Student: The target is a Streptomyces response regulator transcription factor, possibly just one domain of it. Its sequence is: MSHREIEVVRLLAEGRSNRAIAEALYLSEATVKTHLVRVHRKLRVDNRAAAVSAAVRRGLLELT

The starting binder is an antibody Fv: VH: EVQLVQSGAEVKKPGASVKVSCKASGYTFTSYGMHWVRQAPGQGLEWIGGIYPFANVAYYRRKFQGRVTMTADTSTSTVYMELSSLRSEDTAVYYCARYQRDSVRGLNYIDYWGQGTLVTVSS VL: DVQVTQSPSSLSASVGDRVTITCRSSQSVLYSDGKNRLSWYLHKPGKAPQLLIYDASTRASGVPDRFSGSGSGTDFTLTISSLQPEDFATYYCLQLYKNSLTFGQGTKVEIK

Structure prediction before any mutation:
């Protein structure tokens, strides 16, 4: 996964909406949705919670 | 008025399991982590592990790996910690504690604690 | 695994005294965002622990300004500028490193 995609998933794991993620990263909501589509494809998941879980299992997100 | 309310005291025999609950209120449950910390008599605070309820993802201290399971029920805003194969050294007060993680603001700390649950393991 | 050492293990002090407690980590907790993943807690028997300081030096909401934290990387200090009757307690530092949280062993502050 790209650096930007990891940043999006990290903020997703913190329970943020697409709008909040977009604001934090200085992106449009449309761009955040595009990143999430790519993340879902790359992690082979179909929802936000599963994306976070898969990212953690792959060691892409640390606790801290 | 963040509140973390834990289940009551437990007495267990060696080899048994215990499951402690922590009901959260006063905040958005899925936006924060929940950690478990214990204190055995005469000892300091010891981190056991933590769970992130949004995706039901948990991290455990290596020493507890294989004996501890943490789960979250978002419909009741409740986190559970189950510790199995209990030994006398597991006698402690067990605390749940809310973990603030905000990578935008750079926040990483425990801010609110439950009242504690005494678990006594004796023969 | 990160090792965290507090000093001293206990101390006796009088109301009004300046108290200094140190916390040393085997690994740097200074992250790339310039923040130290180190916090301080107060714990009294029969009570839940209470957050005092996070990010090494930032006071939590509602914490009196007599509490201050300093340090960076591996060495950290909690200072109580003028000890009050309610400050007799055990103090813990907590550091965060990767996938774990580690408490110091605690410092008991007792009335002289």
């Amino acid at each position: 996964m790209s650096h930007r995609e990891i940043e999006v998933v990290r903020l997703l794991a913190e329970g943020r909406s697409n709008r909040a993620i977009a604001e934090a990263l200085y992106l449009s909501e449309a761009t955040v949705k595009t990143h999430l589509v790519r993340v879902h494809r790359k992690l082979r998941v179909d929802n936000r919670a599963a994306a976070v879980s898969a990212a953690v299992r792959r060691g892409l997100l640390e606790l801290t | 008025e963040v509140q973390l309310v834990q289940s009551g005291a437990e007495v267990k025999k060696p080899g048994a399991s215990v499951k402690v609950s922590c009901k959260a209120s006063g905040y958005t449950f899925t936006s924060y982590g929940m950690h478990w910390v214990r204190q055995a008599p005469g000892q300091g605070l010891e981190w056991i592990g933590g769970i992130y309820p949004f995706a039901n993802v948990a991290y455990y201290r290596r020493k507890f790996q294989g004996r501890v399971t943490m789960t979250a029920d978002t419909s009741t805003s409740t986190v559970y910690m189950e510790l199995s194969s209990l030994r006398s050294e597991d006698t402690a007060v067990y605390y749940c504690a809310r973990y603030q993680r905000d990578s935008v603001r750079g926040l990483n700390y425990i801010d609110y604690w439950g009242q504690g649950t005494l678990v006594t393991v004796s023969s | 695994d990160v090792q965290v050492t507090q000093s001293p293990s206990s101390l006796s002090a009088s109301v009004g005294d300046r108290v200094t407690i140190t916390c040393r980590s085997s690994q740097s907790v200074l992250y790339s965002d310039g923040k130290n993943r180190l916090s301080w807690y107060l714990h009294k028997p029969g009570k839940a622990p209470q957050l005092l300081i996070y990010d090494a030096s930032t006071r939590a909401s509602g914490v009196p300004d007599r509490f201050s934290g300093s340090g960076s990387g591996t060495d950290f200090t909690l200072t109580i500028s003028s000890l009050q009757p309610e400050d007799f307690a055990t103090y813990y530092c907590l550091q965060l490193y990767k996938n774990s949280l580690t408490f110091g062993q605690g410092t008991k502050v007792e009335i002289k």

Where does it sit?

Tutor: On a helical surface including target Ala49, Val52 and Val56, the charged Glu14 and Arg16, and the tail from Leu61 to Thr64. All structures and outcomes here are computed predictions, not measurements. Binder residues are labelled heavy or light and numbered sequentially along each chain; unlabelled residues are the target's.

Student: Heavy Tyr99 grazes Leu63 and Thr64. What's the verdict on histidine in its place?

Tutor: Favorable: stronger predicted binding, making this the incumbent, the best design so far and the base for further swaps. Histidine grazes the same pair, while a hydrogen bond from light Arg37 to the tail backbone replaces one from heavy Arg101. The smaller ring may let the tail settle differently.

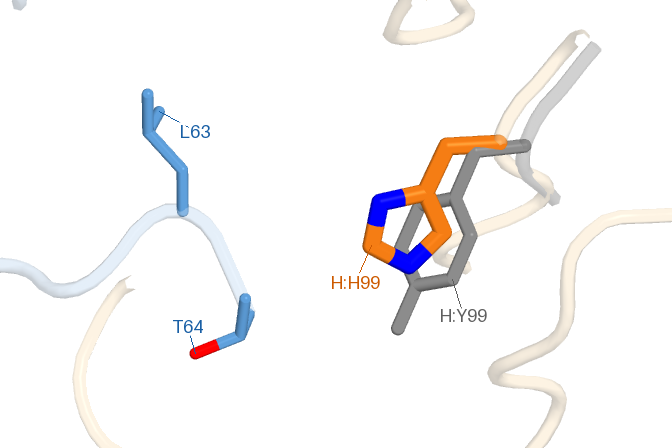
Histidine (orange) in place of heavy Tyr99 (gray), with target Leu63 and Thr64 (blue). Throughout, dashed lines are the polar contacts of just the one model drawn; the discussion ignores those that don't recur across predictions.

Student: Heavy Phe54 lies against Leu12, Arg48, Ala49 and Val52; heavy Arg101 pairs with Glu14 and holds Thr64. With isoleucine and glutamine in their respective places, does the binder attach better?

Tutor: No, it is predicted to attach less well. Isoleucine reaches only Ala13, and glutamine bonds to the Leu63 backbone. Losing either the broad ring or the charge could explain it.

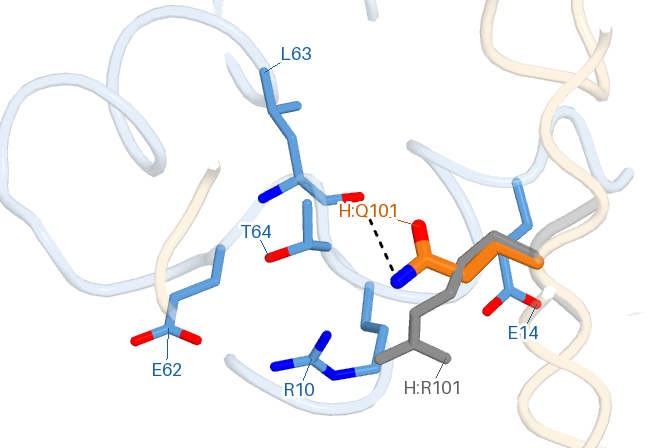
Glutamine in place of heavy Arg101, with target Glu14, Leu63 and Thr64.

Student: With just tyrosine in place of heavy Arg101, that partner of Glu14 and Thr64, does the variant hold on as well?

Tutor: No, its predicted hold is far weaker. Tyrosine merely brushes Glu62, suggesting that a neutral ring cannot replace arginine's salt bridge and backbone hydrogen bond.

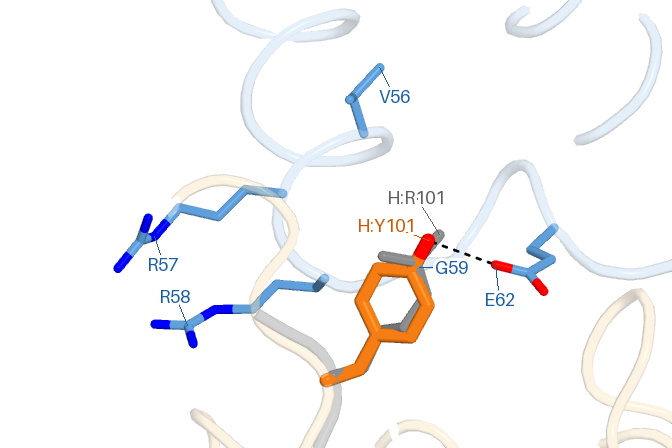
Tyrosine in place of heavy Arg101, the old binder overlaid on the new pose, with target Val56 and Glu62.

Student: Heavy Asn108 skims Thr64, while light Asn99 touches Glu62 and hydrogen-bonds to Leu63 and Thr64. Would one anticipate weaker predicted binding with aspartate and arginine, respectively?

Tutor: Yes, far weaker binding is predicted. Neither new residue can be placed reliably, so contacts cannot explain the loss.

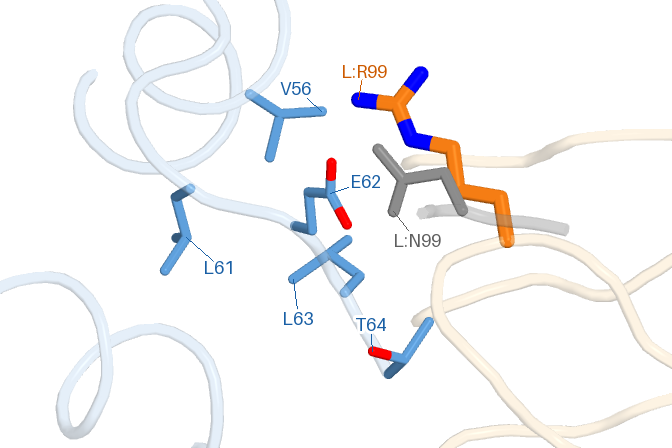
Arginine in place of light Asn99, with target Glu62, Leu63 and Thr64.

Student: What's the verdict on isoleucine in place of heavy Tyr52, which rests on Leu63?

Tutor: Indifferent: no real predicted change, so the incumbent stays. Isoleucine also meets Leu63, apparently an adequate nonpolar substitute, though heavy Arg101 loses its Glu14 salt bridge.

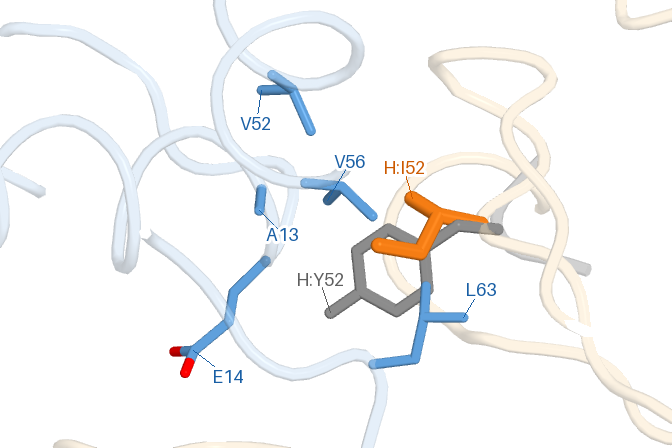
Isoleucine in place of heavy Tyr52, with target Ala13, Val52 and Leu63.

Student: Heavy Tyr59 touches Leu63, and light Arg37 bonds to the Thr64 backbone. Do valine and proline, respectively, improve attachment?

Tutor: No, it is modelled about as before, and neither is kept. Valine grazes Val56 and proline has no lasting contact. A new bond from light Tyr31 to the Thr64 backbone may compensate.

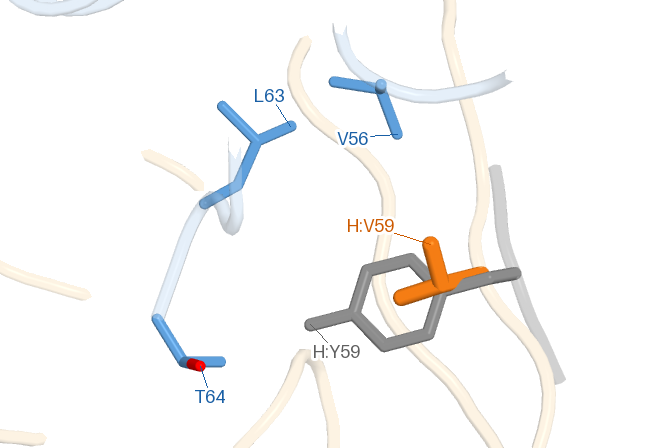
Valine in place of heavy Tyr59, with target Val56, Leu63 and Thr64.

Student: Take isoleucine in place of heavy Tyr52, on Leu63, with glycine in place of light Tyr97, which skims Thr64. Does that hold as well?

Tutor: Yes, and even better in the prediction; both swaps join the incumbent. Glycine's backbone hydrogen-bonds to Thr64, isoleucine makes only glancing contacts, and heavy His35 and Trp47 close against Leu63. Since isoleucine alone changes little, the gain probably needs glycine, which may let its loop approach the tail.

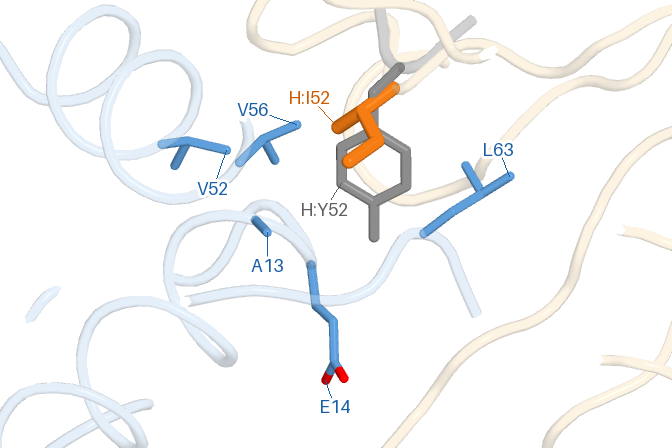
Isoleucine in place of heavy Tyr52, with target Ala13, Val52, Val56 and Leu63.

Student: Light Leu96 has no stable contact now. Would one anticipate weaker predicted binding with isoleucine there?

Tutor: No, comparable binding is expected, and leucine stays. Isoleucine meets Thr64, but heavy His35 and Trp47 leave Leu63, perhaps cancelling the benefit.

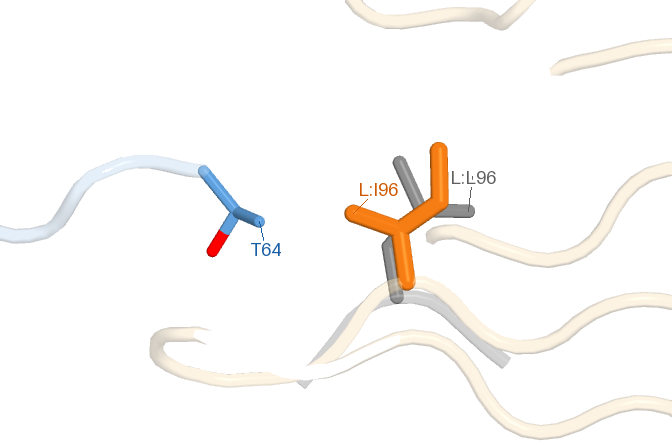
Isoleucine in place of light Leu96, with target Thr64.

Student: Heavy Ile52 brushes Ala13, Val52, Val56 and Leu63; heavy Val104 leans on Arg16. What's the verdict on phenylalanine and leucine, respectively?

Tutor: Unfavorable: weaker predicted binding. Phenylalanine presses on Ala13, Val52 and Leu63, and leucine adds Leu11 and Ala24. However, heavy Tyr59 and light Arg37 lose hydrogen bonds to the tail, so the added bulk may disturb its fit.

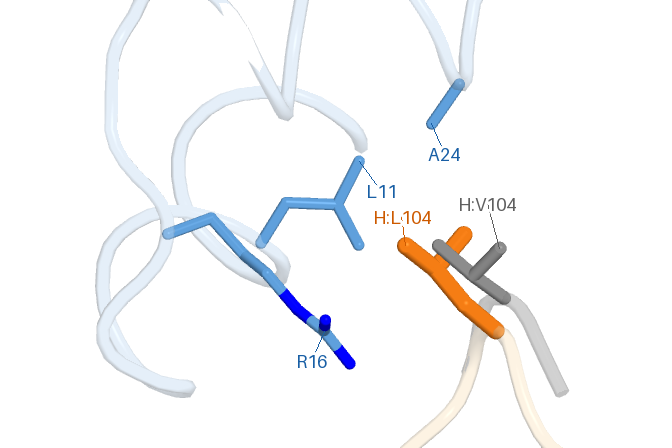
Leucine in place of heavy Val104, with target Leu11, Arg16 and Ala24.

Student: Heavy Gly33 has no regular contact, and light Arg37 hydrogen-bonds to Thr64. Is attachment better with proline and lysine, respectively?

Tutor: No, it is predicted to be poorer. Proline grazes Leu63, lysine lets go of Thr64, and heavy Arg101 trades its Glu14 and Thr64 bonds for others along the tail. Proline's rigidity or lysine's more limited hydrogen bonding could be responsible.

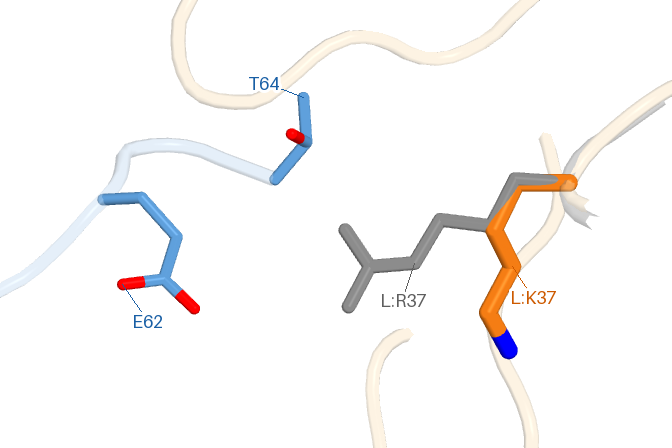
Lysine in place of light Arg37, with target Glu62 and Thr64.

Student: Heavy Ser31 skims Glu14 and Gly15; heavy Asp102 pairs with Arg16 but lies near the like-charged Glu14. With threonine and lysine, respectively, does the variant hold as well?

Tutor: No, its computed hold is weaker. Threonine settles on Gly15, while lysine forfeits the Arg16 salt bridge without forming one to Glu14. This variant cannot separate their effects.

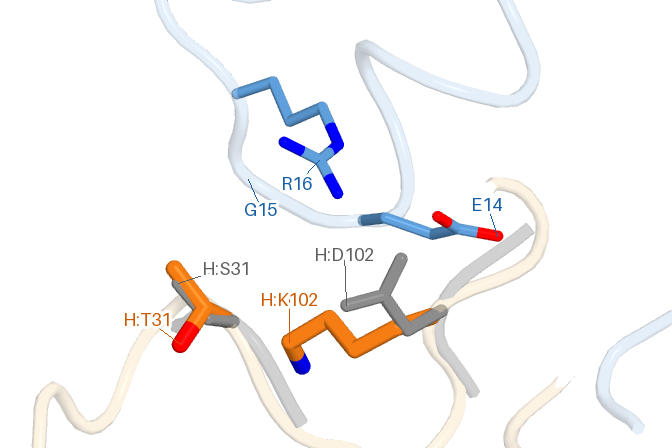
Lysine in place of heavy Asp102 and threonine in place of heavy Ser31, with target Glu14, Gly15 and Arg16.

Student: Heavy Tyr59 covers Val56 and Leu63 and bonds to the Leu61 backbone. Would one anticipate weaker predicted binding with phenylalanine?

Tutor: No, similar binding is expected, and tyrosine stays. The ring keeps both nonpolar contacts, so the hydroxyl seems dispensable.

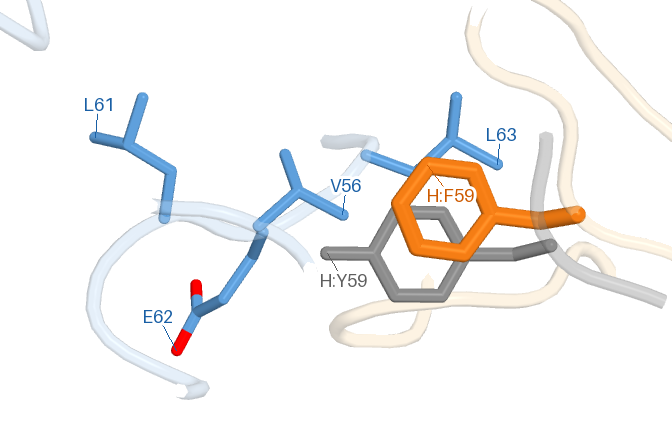
Phenylalanine in place of heavy Tyr59, with target Val56, Leu61 and Leu63.

Student: What's the verdict on glutamate in place of heavy Val57, which sits against Ser53 and Val56?

Tutor: Strongly unfavorable: far weaker predicted binding. Glutamate pairs with Arg10 instead, and heavy Tyr59 loses Val56 and Leu61. The charge probably suits valine's largely nonpolar spot so poorly that the binder shifts.

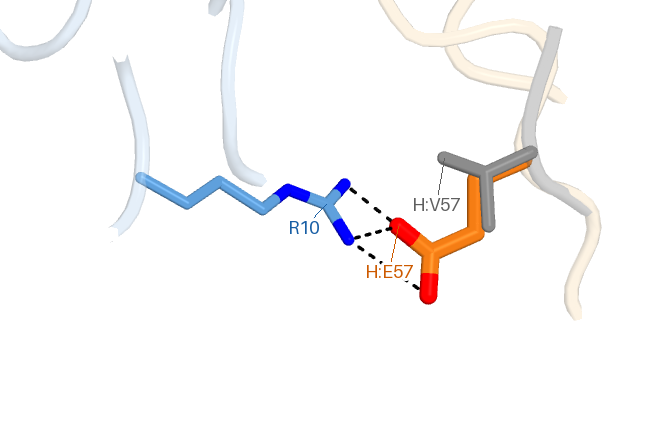
Glutamate in place of heavy Val57, the old binder overlaid on the new pose, with target Arg10.

Student: Does attachment improve with only threonine in place of heavy Ser31, which skims Glu14 and Gly15?

Tutor: No, predicted attachment weakens. Threonine again meets Gly15, while heavy His35 and Trp47 lose Leu63; the extra methyl may nudge the interface. The earlier paired loss therefore cannot be pinned on heavy Lys102.

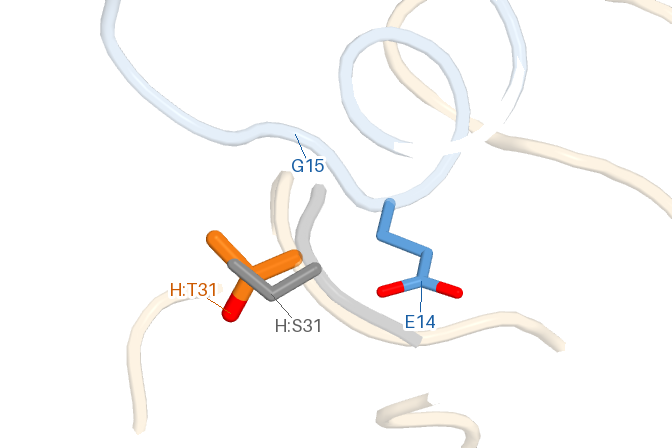
Threonine in place of heavy Ser31, with target Glu14 and Gly15.

Student: Heavy Pro53 makes no consistent contact. With valine in its place, does the variant hold as well?

Tutor: Yes, and even better as modelled, so it becomes the incumbent. Valine also stays off the target, but heavy Phe54 gains Leu12 and Gly15, and heavy Ala55 trades Ser53 for Ala49. Removing proline's constraint may seat the loop better, even though heavy His35 and Trp47 lose Leu63 here too.

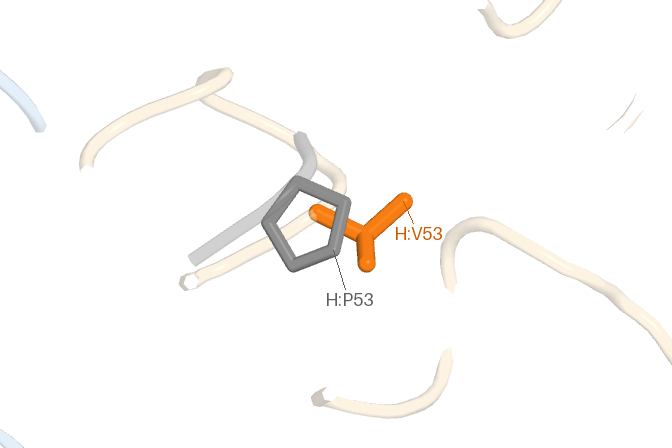
Valine in place of heavy Pro53, with no target residue near enough to show.

Student: Would one anticipate weaker predicted binding with asparagine in place of heavy Val57, still against Ser53 and Val56?

Tutor: Yes, weaker binding is predicted. Asparagine keeps both contacts and even hydrogen-bonds to Ser53. As with glutamate, taking a polar group out of water here probably costs more than it returns.

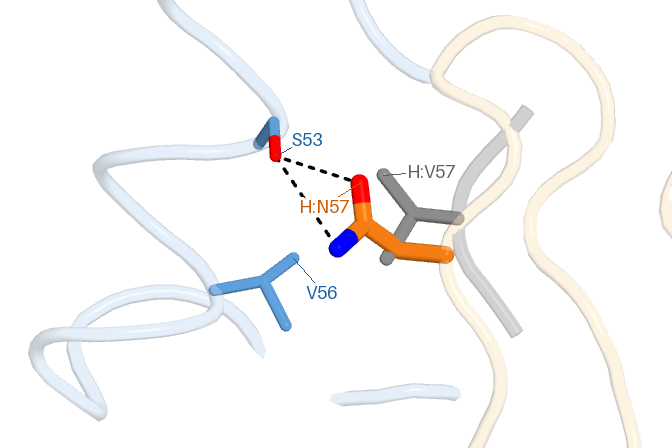
Asparagine in place of heavy Val57, with target Ser53 and Val56.

Student: What's the verdict on arginine in place of light Ser100, which just reaches Thr64?

Tutor: Indifferent: no real predicted change, so serine stays. Arginine also only grazes Thr64, and nearby hydrogen bonds to the tail rearrange, apparently evenly.

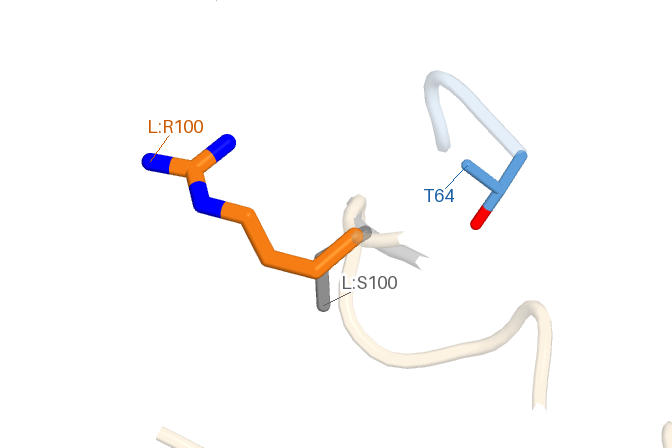
Arginine in place of light Ser100, with target Thr64.

Student: Which design comes out best overall?

Tutor: The incumbent carrying heavy Ile52, Val53 and His99 with light Gly97. It is predicted to bind far better than the start, with a confidently modelled interface. Its sequence is: VH: EVQLVQSGAEVKKPGASVKVSCKASGYTFTSYGMHWVRQAPGQGLEWIGGIIVFANVAYYRRKFQGRVTMTADTSTSTVYMELSSLRSEDTAVYYCARHQRDSVRGLNYIDYWGQGTLVTVSS VL: DVQVTQSPSSLSASVGDRVTITCRSSQSVLYSDGKNRLSWYLHKPGKAPQLLIYDASTRASGVPDRFSGSGSGTDFTLTISSLQPEDFATYYCLQLGKNSLTFGQGTKVEIK

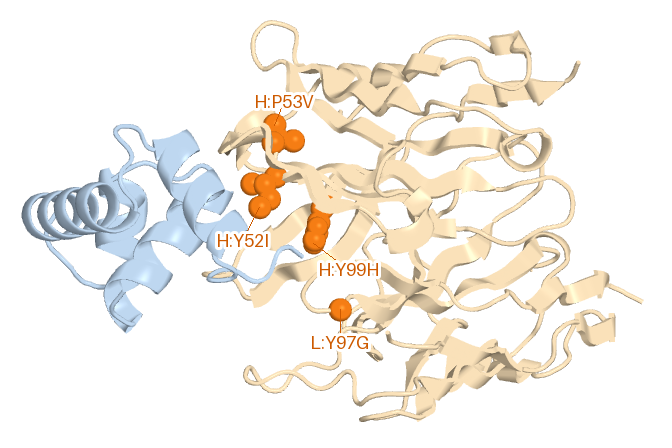
The final complex, target pale blue and binder pale orange, with side chains changed from the start as orange spheres.

Student: What does this target want from a binder?

Tutor: The predictions favor nonpolar side chains against its helices: heavy Phe54 over Leu12, Ala49 and Val52, heavy Ala55 beside it, and heavy Val57 on Ser53 and Val56. They favor a positive heavy Arg101, bridging Glu14 and Glu62. The best design also keeps heavy Asp102 against Arg16 and heavy Ser103 bonded to Glu14, though neither is tested alone.

The tail is held by hydrogen bonds, largely involving backbone atoms, from light Gly97, Lys98 and Asn99. Heavy Tyr59 lies alongside but tolerates change. Histidine at heavy 99 and valine at heavy 53 seem to help through their neighbours.

The predictions argue against polar residues at heavy 57, tyrosine at heavy 101, threonine at heavy 31, and enlarging heavy 52 and 104 together. They also strongly disfavor combining heavy Asp108 with light Arg99. Judge each new contact by what it displaces elsewhere.